Minibinder variants against a YkgJ family cysteine cluster protein

The target was a YkgJ family cysteine cluster protein from Chitinophagales, or possibly one domain of it. Its site comprised a helical stretch rich in lysine and arginine, the loop following it, and a more hydrophobic helical patch near the C-terminus.

Target sequence: MAASPEYQLILQQIQEKARKEKKENRVLFKRLKKSKPIGFDKAFKYYHDVAFSNTNCLECSNCCRIAQPVFDMKDIRRLSKHLLIGPREFIKKYLKKDPTYEYLTKTTPCPFIGDDNKCQVYEFRPSGCRTYPPAKLRQTPEQLDVIHDNIGICPAINKMVEKIKERFSLKERLPFFISPALQEPVSVPVSIAASENS

Starting minibinder, 83 residues: SEIERLKREIARLQRIMAGQYLNMRSIEKRALAALDEQGEDSPETNRLTDELVEAEIEANPIERRVERAMERLARAEAEAARQ

In silico complex, binder last:
């Protein structure tokens, strides 16, 4: 059981990119965890939301095979109700307690991934699966660690980190400050068609 | 004019930021080298990362001034276009 052909290629590409950029990303995330650039939290939330809205997690399912999704009590109540069992029975059957997070799935692959490589409870999946991990108004160091650890695993996270690096990495930002006065938004081409208007 | 004054102020602040970013980039390169030689959690890697963060904190007020000057310029240009 594997991701769709499109996502198989994407997953190969992001794994190699993450390996190639591993050291750069380590220094970047150490910096971001200690001090966030101006506007970082808003930009992070925006890039995170866009990346996940453009990713078909049902067809990808990579994190379902290799990660343990986090469940809070709201997630537990929703999914246990859907499965017609009590919350305590749901926890006993599918989850384990974690010192850092409330609950994780007991196993990898996730107990809800089906034989067709698709989530069998997709419409009721925990919030951490809808946007992995859930975006917040303020990014904590712990949440940034999750992002960092998933750059080579999750296509959406890889894409949002590309956007973060374009805006906040020192390497990508330096040219902006060297020649700012001539950096105009897209030059307006001389309209040759305007000479033919009537 | 105020538009010309704001453009000059923005250009001046951006030149200051260019120097600050060149310095931060230099520290970052040393942090990457320390990571290669000594590992991610070495005292040298951590010290250089902290130095980078301190340089970024020192740059933040200048970047904020650029943002505010750009907002004032946008308002001044919009007002001039209405007249």
């Amino acid at each position: 059981m594997a991701a769709s052909p499109e996502y198989q290629l994407i997953l190969q590409q992001i794994q190699e990119k993450a390996r190639k950029e591993k050291k750069e990303n380590r220094v970047l995330f150490k910096r971001l965890k200690k001090s966030k650039p101006i506007g970082f939290d808003k930009a992070f939330k925006y890039y995170h939301d866009v990346a996940f809205s453009n990713t078909n997690c049902l067809e990808c399912s990579n994190c379902c095979r290799i990660a343990q999704p986090v469940f809070d009590m709201k997630d537990i109540r929703r999914l246990s109700k859907h499965l017609l069992i009590g919350p305590r029975e749901f926890i006993k059957k599918y989850l384990k307690k974690d010192p850092t997070y409330e609950y994780l799935t007991k196993t990898t692959p996730c107990p809800f991934i089906g034989d067709d490589n698709k989530c069998q409870v997709y419409e009721f999946r925990p919030s951490g699966c809808r946007t992995y991990p859930p975006a917040k108004l303020r990014q904590t160091p712990e949440q940034l660690d999750v992002i960092h650890d998933n750059i080579g695993i999750c296509p959406a996270i890889n894409k949002m980190v590309e956007k973060i690096k374009e805006r906040f990495s020192l390497k990508e930002r330096l040219p902006f400050f060297i020649s700012p006065a001539l950096q105009e938004p897209v030059s307006v081409p001389v309209s040759i068609a305007a000479s033919e208007n009537s | 004019s105020e538009i010309e004054r704001l453009k000059r102020e923005i250009a001046r602040l951006q030149r200051i930021m260019a120097g600050q970013y060149l310095n931060m980039r230099s520290i970052e390169k040393r942090a990457l080298a320390a990571l290669d030689e000594q590992g991610e959690d070495s005292p040298e890697t951590n010290r250089l990362t902290d130095e980078l963060v301190e340089a970024e904190i020192e740059a933040n007020p200048i970047e904020r001034r650029v943002e505010r000057a750009m907002e004032r310029l946008a308002r001044a240009e919009a007002e001039a276009a209405r007249q």

Binder helix 1 lay against target L170, K171, R173, L174 and F177, and reached target K23, R26 and V27 at its far end. The binder's loop formed salt bridges with target R26 and K30, and helix 2 ran from target K30 to I38. Nothing was measured, and all structures and effects on binding were computed. Each variant was built on and compared with the incumbent, the best design up to that point.

The mutation E28Q removed the charge from a helix 1 glutamate that rested against target L170. Predicted binding was diminished, and the binder could not be placed reliably. Since glutamine is similar in size, the negative charge probably mattered at this basic site.

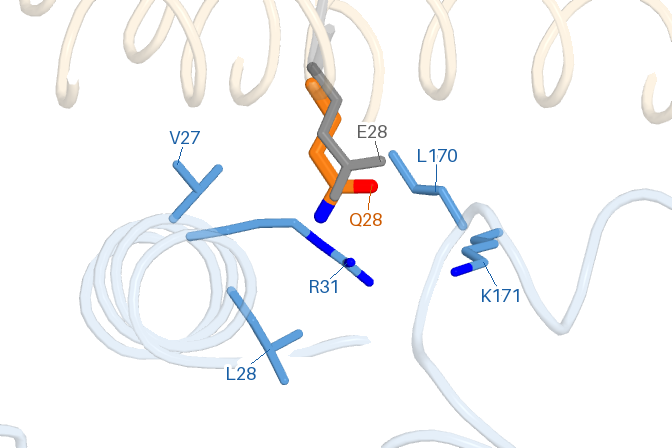
E28Q, with the old side chain in gray, the new one in orange, and target V27, L28, R31, L170 and K171 in blue. Dashes in these pictures mark polar contacts in a single prediction; the text goes by what most predictions agree on, which may be fewer bonds.

R25L and V53L together altered a helix 1 contact with target K171 and a helix 2 contact with target R31, K34 and S35. With both in place, the binder was predicted to underperform the incumbent. No dependable complex emerged, and the two effects could not be separated.

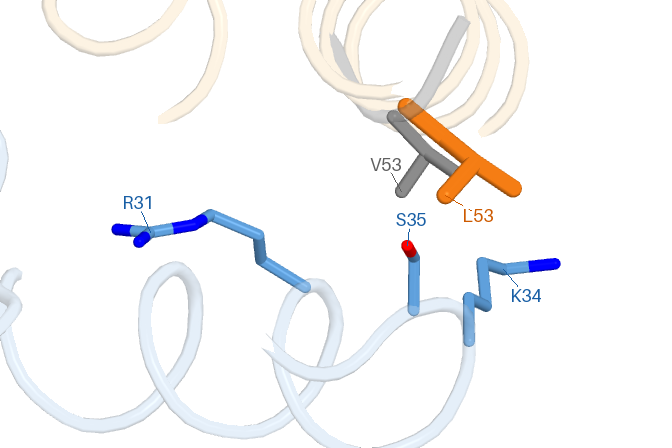
V53L beside target R31, K34 and S35.

M24W put a bulky ring in place of a helix 1 methionine touching target L170. The computed verdict was an impaired binder. Its position was uncertain, but tryptophan may have been too large for a space that suited flexible methionine.

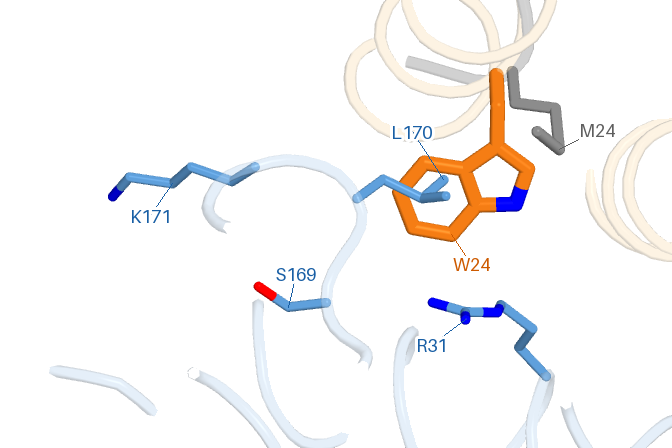
M24W with target R31, S169, L170 and K171.

M24Q and E28D changed two of the binder's contacts with target L170, making one more polar and the other shorter. The pair weakened predicted affinity and left the binding mode unresolved. Either mutation could have loosened the packing around that leucine.

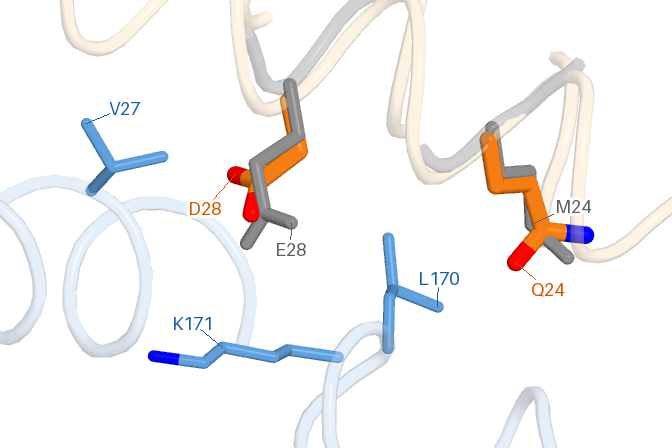
M24Q and E28D near target V27, L170 and K171.

E56L replaced the helix 2 glutamate that formed a salt bridge with target R31. Modelled binding was reduced, with no trustworthy placement. A likely reason was that leucine offers arginine no polar partner.

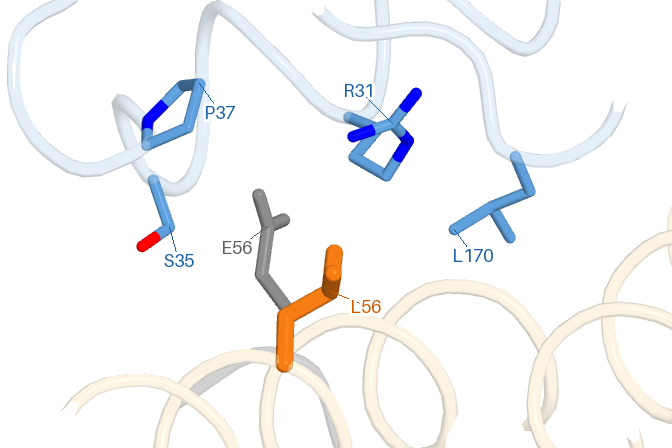
E56L with target R31, S35, P37 and L170.

E63Y introduced an aromatic ring where helix 2 met target I38. The variant was predicted to match the incumbent and was not kept. Tyrosine also lay against target I38, suggesting that either side chain could supply this contact.

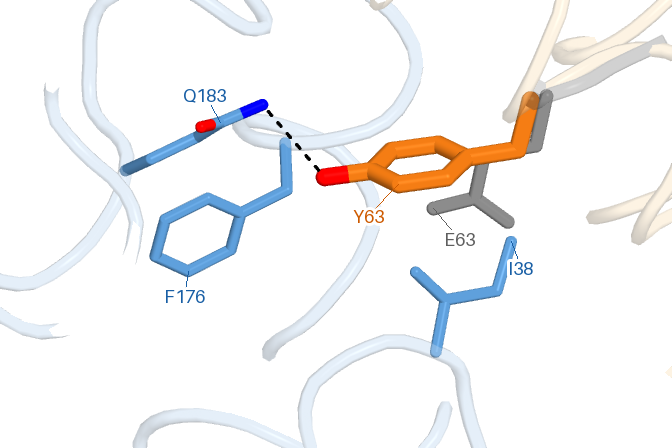
E63Y near target I38, F176 and Q183.

M17Q, at a helix 1 contact with target F177, was combined with E56L, at the partner of target R31. The prediction was for a poorer binder, again without a reliable geometry. E56L had been unfavorable alone, so the effect of M17Q remained unknown.

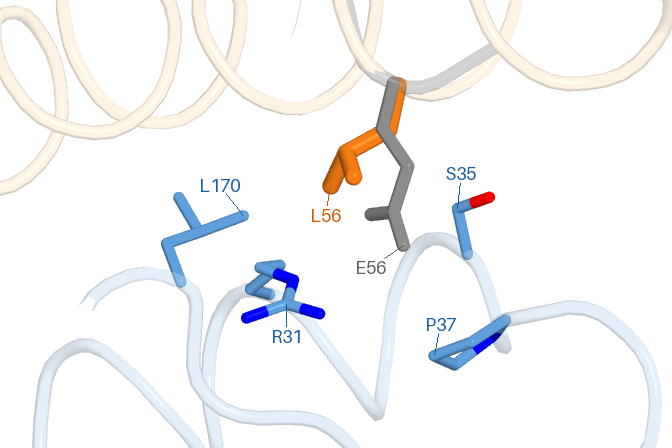
E56L of the double variant, with target R31, S35, P37 and L170.

L35I changed a helix 1 leucine touching target K23 and R26, while R64G removed a helix 2 side chain touching target I38. The pair greatly improved predicted affinity, and this variant became the incumbent. Binder I35 retained the contact with target K23, and G64 only grazed target I38. Binder E40 gained a backbone hydrogen bond with target R26, and binder E56 gained packing and a hydrogen bond with target S35, while binder L52 and V53 lost contact with target L170 and R31, respectively. Removing an arginine may have eased repulsion from the basic site, although neither mutation was tested alone.

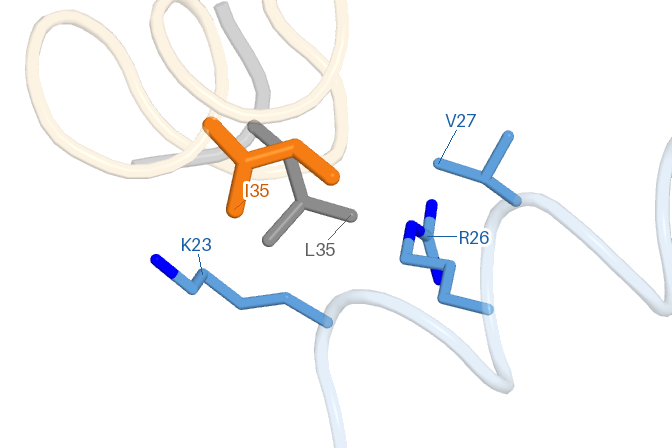
L35I beside target K23, R26 and V27.

A11M changed a helix 1 position with no stable contact, and E28W replaced the glutamate against target L170. Predicted binding was sharply diminished, and no credible complex formed. The result fitted a need for glutamate at binder position 28, though A11M could have contributed.

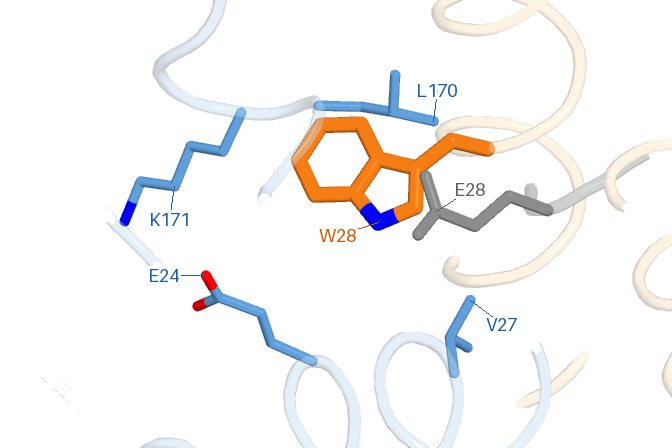
E28W with target E24, V27, L170 and K171.

A18W and D36W placed two tryptophans on helix 1. In the incumbent, A18 had no persistent contact, whereas D36 lay against target K23 and formed a salt bridge with it. The variant was predicted to fall far short of the incumbent, and its placement was unclear. Loss of the bridge, crowding by either ring, or both could have been responsible.

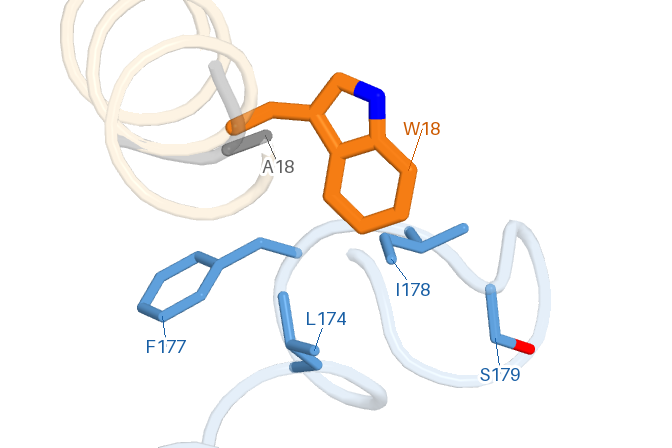
A18W near target L174, F177, I178 and S179.

L32K put a positive charge at a helix 1 position then touching target K23 and E24. The modelled result was an impaired binder. Lysine kept only the contact with target K23, and the binder shifted, bringing its Y21 against target L174. Exchanging a hydrophobic side chain for a like charge beside a target lysine was probably unfavorable.

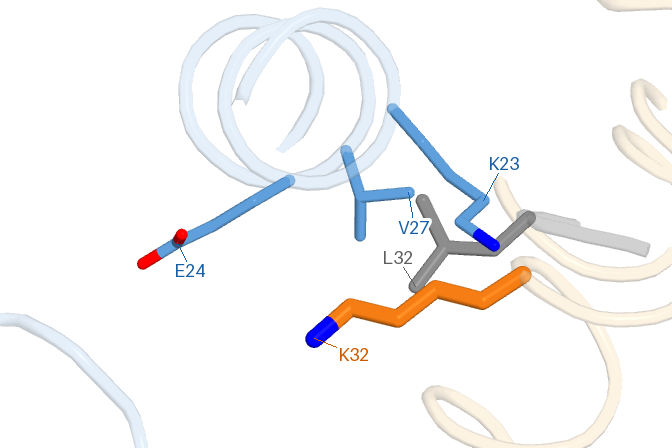
L32K beside target K23, E24 and V27.

G19K added a long side chain at a helix 1 position without a regular target contact. It left predicted affinity about as it was and was not retained. The lysine also made no lasting contact, which likely explained the tolerance.

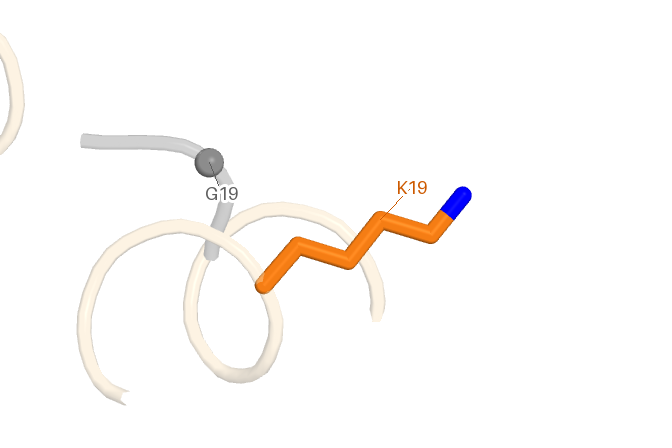
G19K, with no target residue close enough to be drawn.

E56Q neutralized the glutamate that formed a salt bridge with target R31 and both touched and hydrogen-bonded to target S35. Predicted binding was enhanced, and the mutation joined L35I and R64G in a new incumbent. Glutamine hydrogen-bonded to target R31 and fitted against target R31, S35 and P37. As the binder shifted, its T49 gained contact with target V27 and a hydrogen bond to target K30, and its D50 switched salt bridges from target K34 to K30. Taken with E56L, this suggested that the position needed hydrogen bonding more than charge.

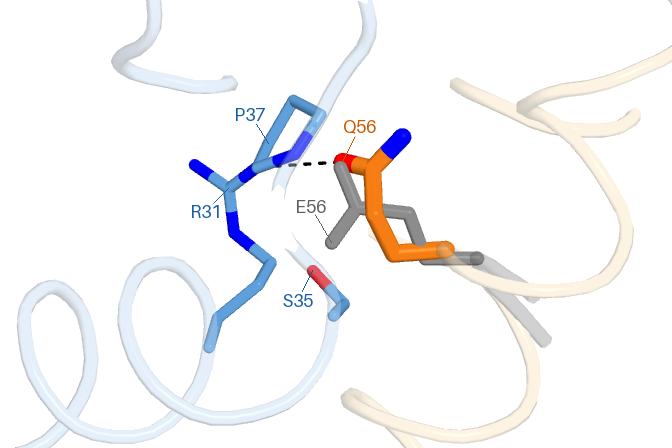
E56Q with target R31, S35 and P37.

Q20W altered a helix 1 residue with no stable contact. It came with N60Y, at a helix 2 asparagine that hydrogen-bonded to the backbone of target S35 and K36 and touched target I38. With both in place, the binder was predicted to trail the incumbent by a wide margin. Tryptophan remained unengaged, while tyrosine lay across target K36, P37 and I38 but kept only the backbone bond to K36. The binder moved, and despite some new contacts, its T49 lost target V27 and the hydrogen bond to target K30. The larger ring may have displaced helix 2, although its effect was not isolated.

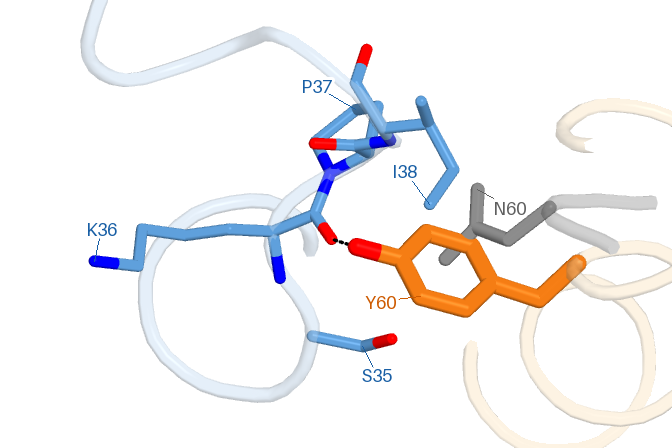
N60Y beside target S35, K36, P37 and I38.

N60L alone replaced the same backbone-binding asparagine with a nonpolar residue of similar size. The computed verdict was a severely impaired binder. Leucine only skimmed target residues 35 to 38, and the binder shifted, losing the T49 and D50 interactions gained with E56Q. New hydrogen bonds from binder Q56 to target S35 did not compensate. The asparagine's amide therefore appeared to anchor helix 2 to the target backbone.

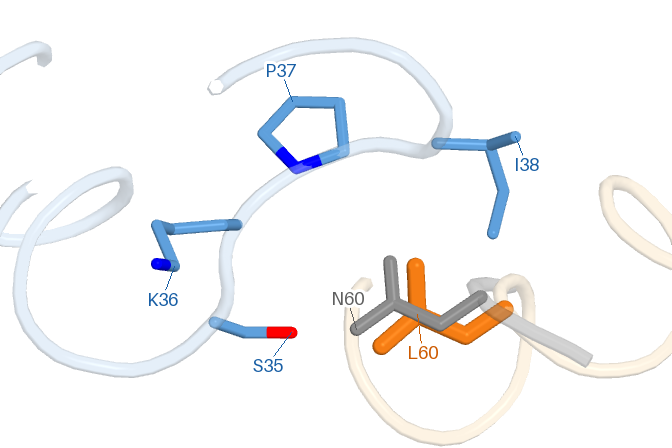
N60L beside target S35, K36, P37 and I38.

Y21L shortened a helix 1 residue spanning target L170, R173 and F177. Predicted affinity was essentially unchanged, and the incumbent stood. Leucine still reached target R173 and F177, which apparently sufficed, even though binder E40 and N60 each lost a backbone hydrogen bond.

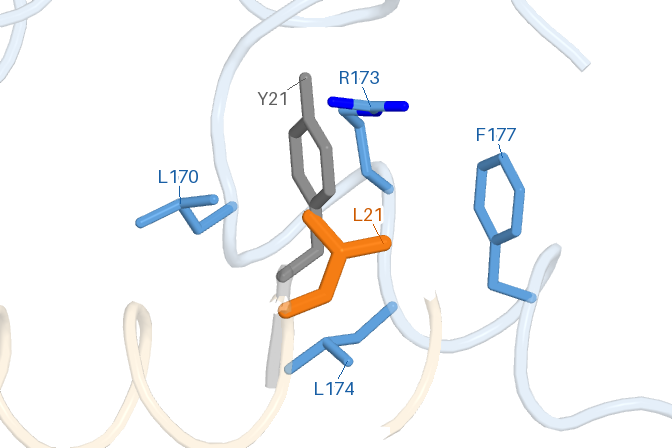
Y21L with target L170, R173, L174 and F177.

Q20M on helix 1 and E51V on helix 2 made two positions without consistent contacts hydrophobic. Modelled binding was about the same, and neither was kept. Neither new residue engaged the target. The binder shifted, and gains such as its Q14 meeting target F177 may have offset losses at its R25 and T49.

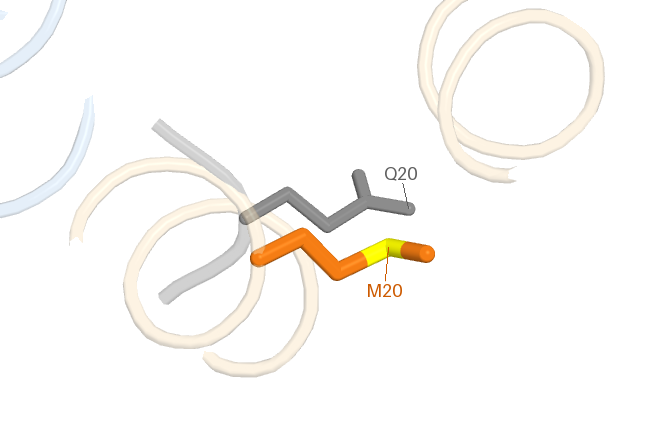
Q20M, with no target residue near enough to be shown.

R25E reversed the charge of the helix 1 arginine lying against target K171 and L174. The variant was predicted to match the incumbent and was not adopted. Glutamate touched target L170 instead, and the binder moved so that its M17 replaced its L22 against target L174. This patch seemed able to accept more than one packing arrangement.

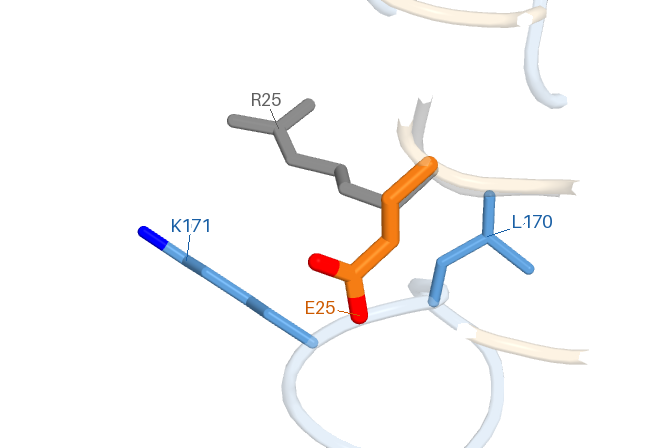
R25E near target L170 and K171.

The best design overall carried L35I, E56Q and R64G. It was predicted to bind far better than the start, and its interface was modelled with confidence.

Final sequence: SEIERLKREIARLQRIMAGQYLNMRSIEKRALAAIDEQGEDSPETNRLTDELVEAQIEANPIEGRVERAMERLARAEAEAARQ

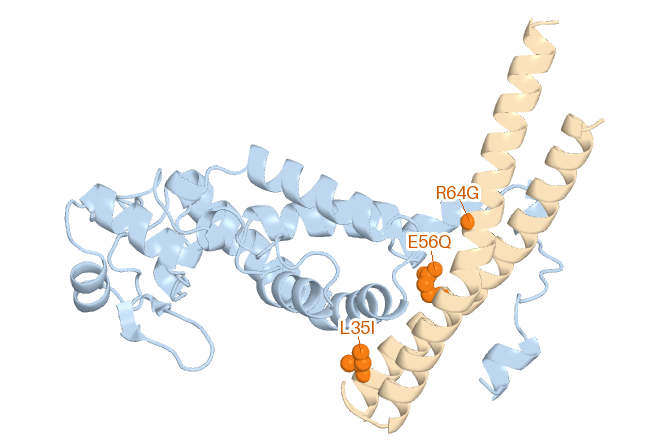
The final complex, with the target in pale blue, the binder in pale orange, and side chains that differ from the start as orange spheres.

Overall, the predictions favored a binder that covered the target's hydrophobic patch and met its basic stretch with acidic and polar groups. Binder M17, Y21, L22 and M24 covered target L170, L174 and F177, with methionine preferred to tryptophan at binder position 24 and glutamate to glutamine at nearby 28. Aliphatic binder L32 and I35 lay against target K23, while binder D36, E40, D41 and D50 paired with target K23, R26 and K30. On helix 2, the clearest preferences were for neutral amides: glutamine at 56 against target R31, and asparagine at 60 against the backbone of target S35 and K36. Isoleucine at 35 and glycine at 64 were favored as a pair.

Binder positions 19, 21 and 63 tolerated the substitutions tried, and 25 accepted glutamate. The predictions argued against lysine at 32, leucine at 56 or 60, and the combinations that put large aromatic rings in place of the binder's polar contacts at 28, 36 or 60.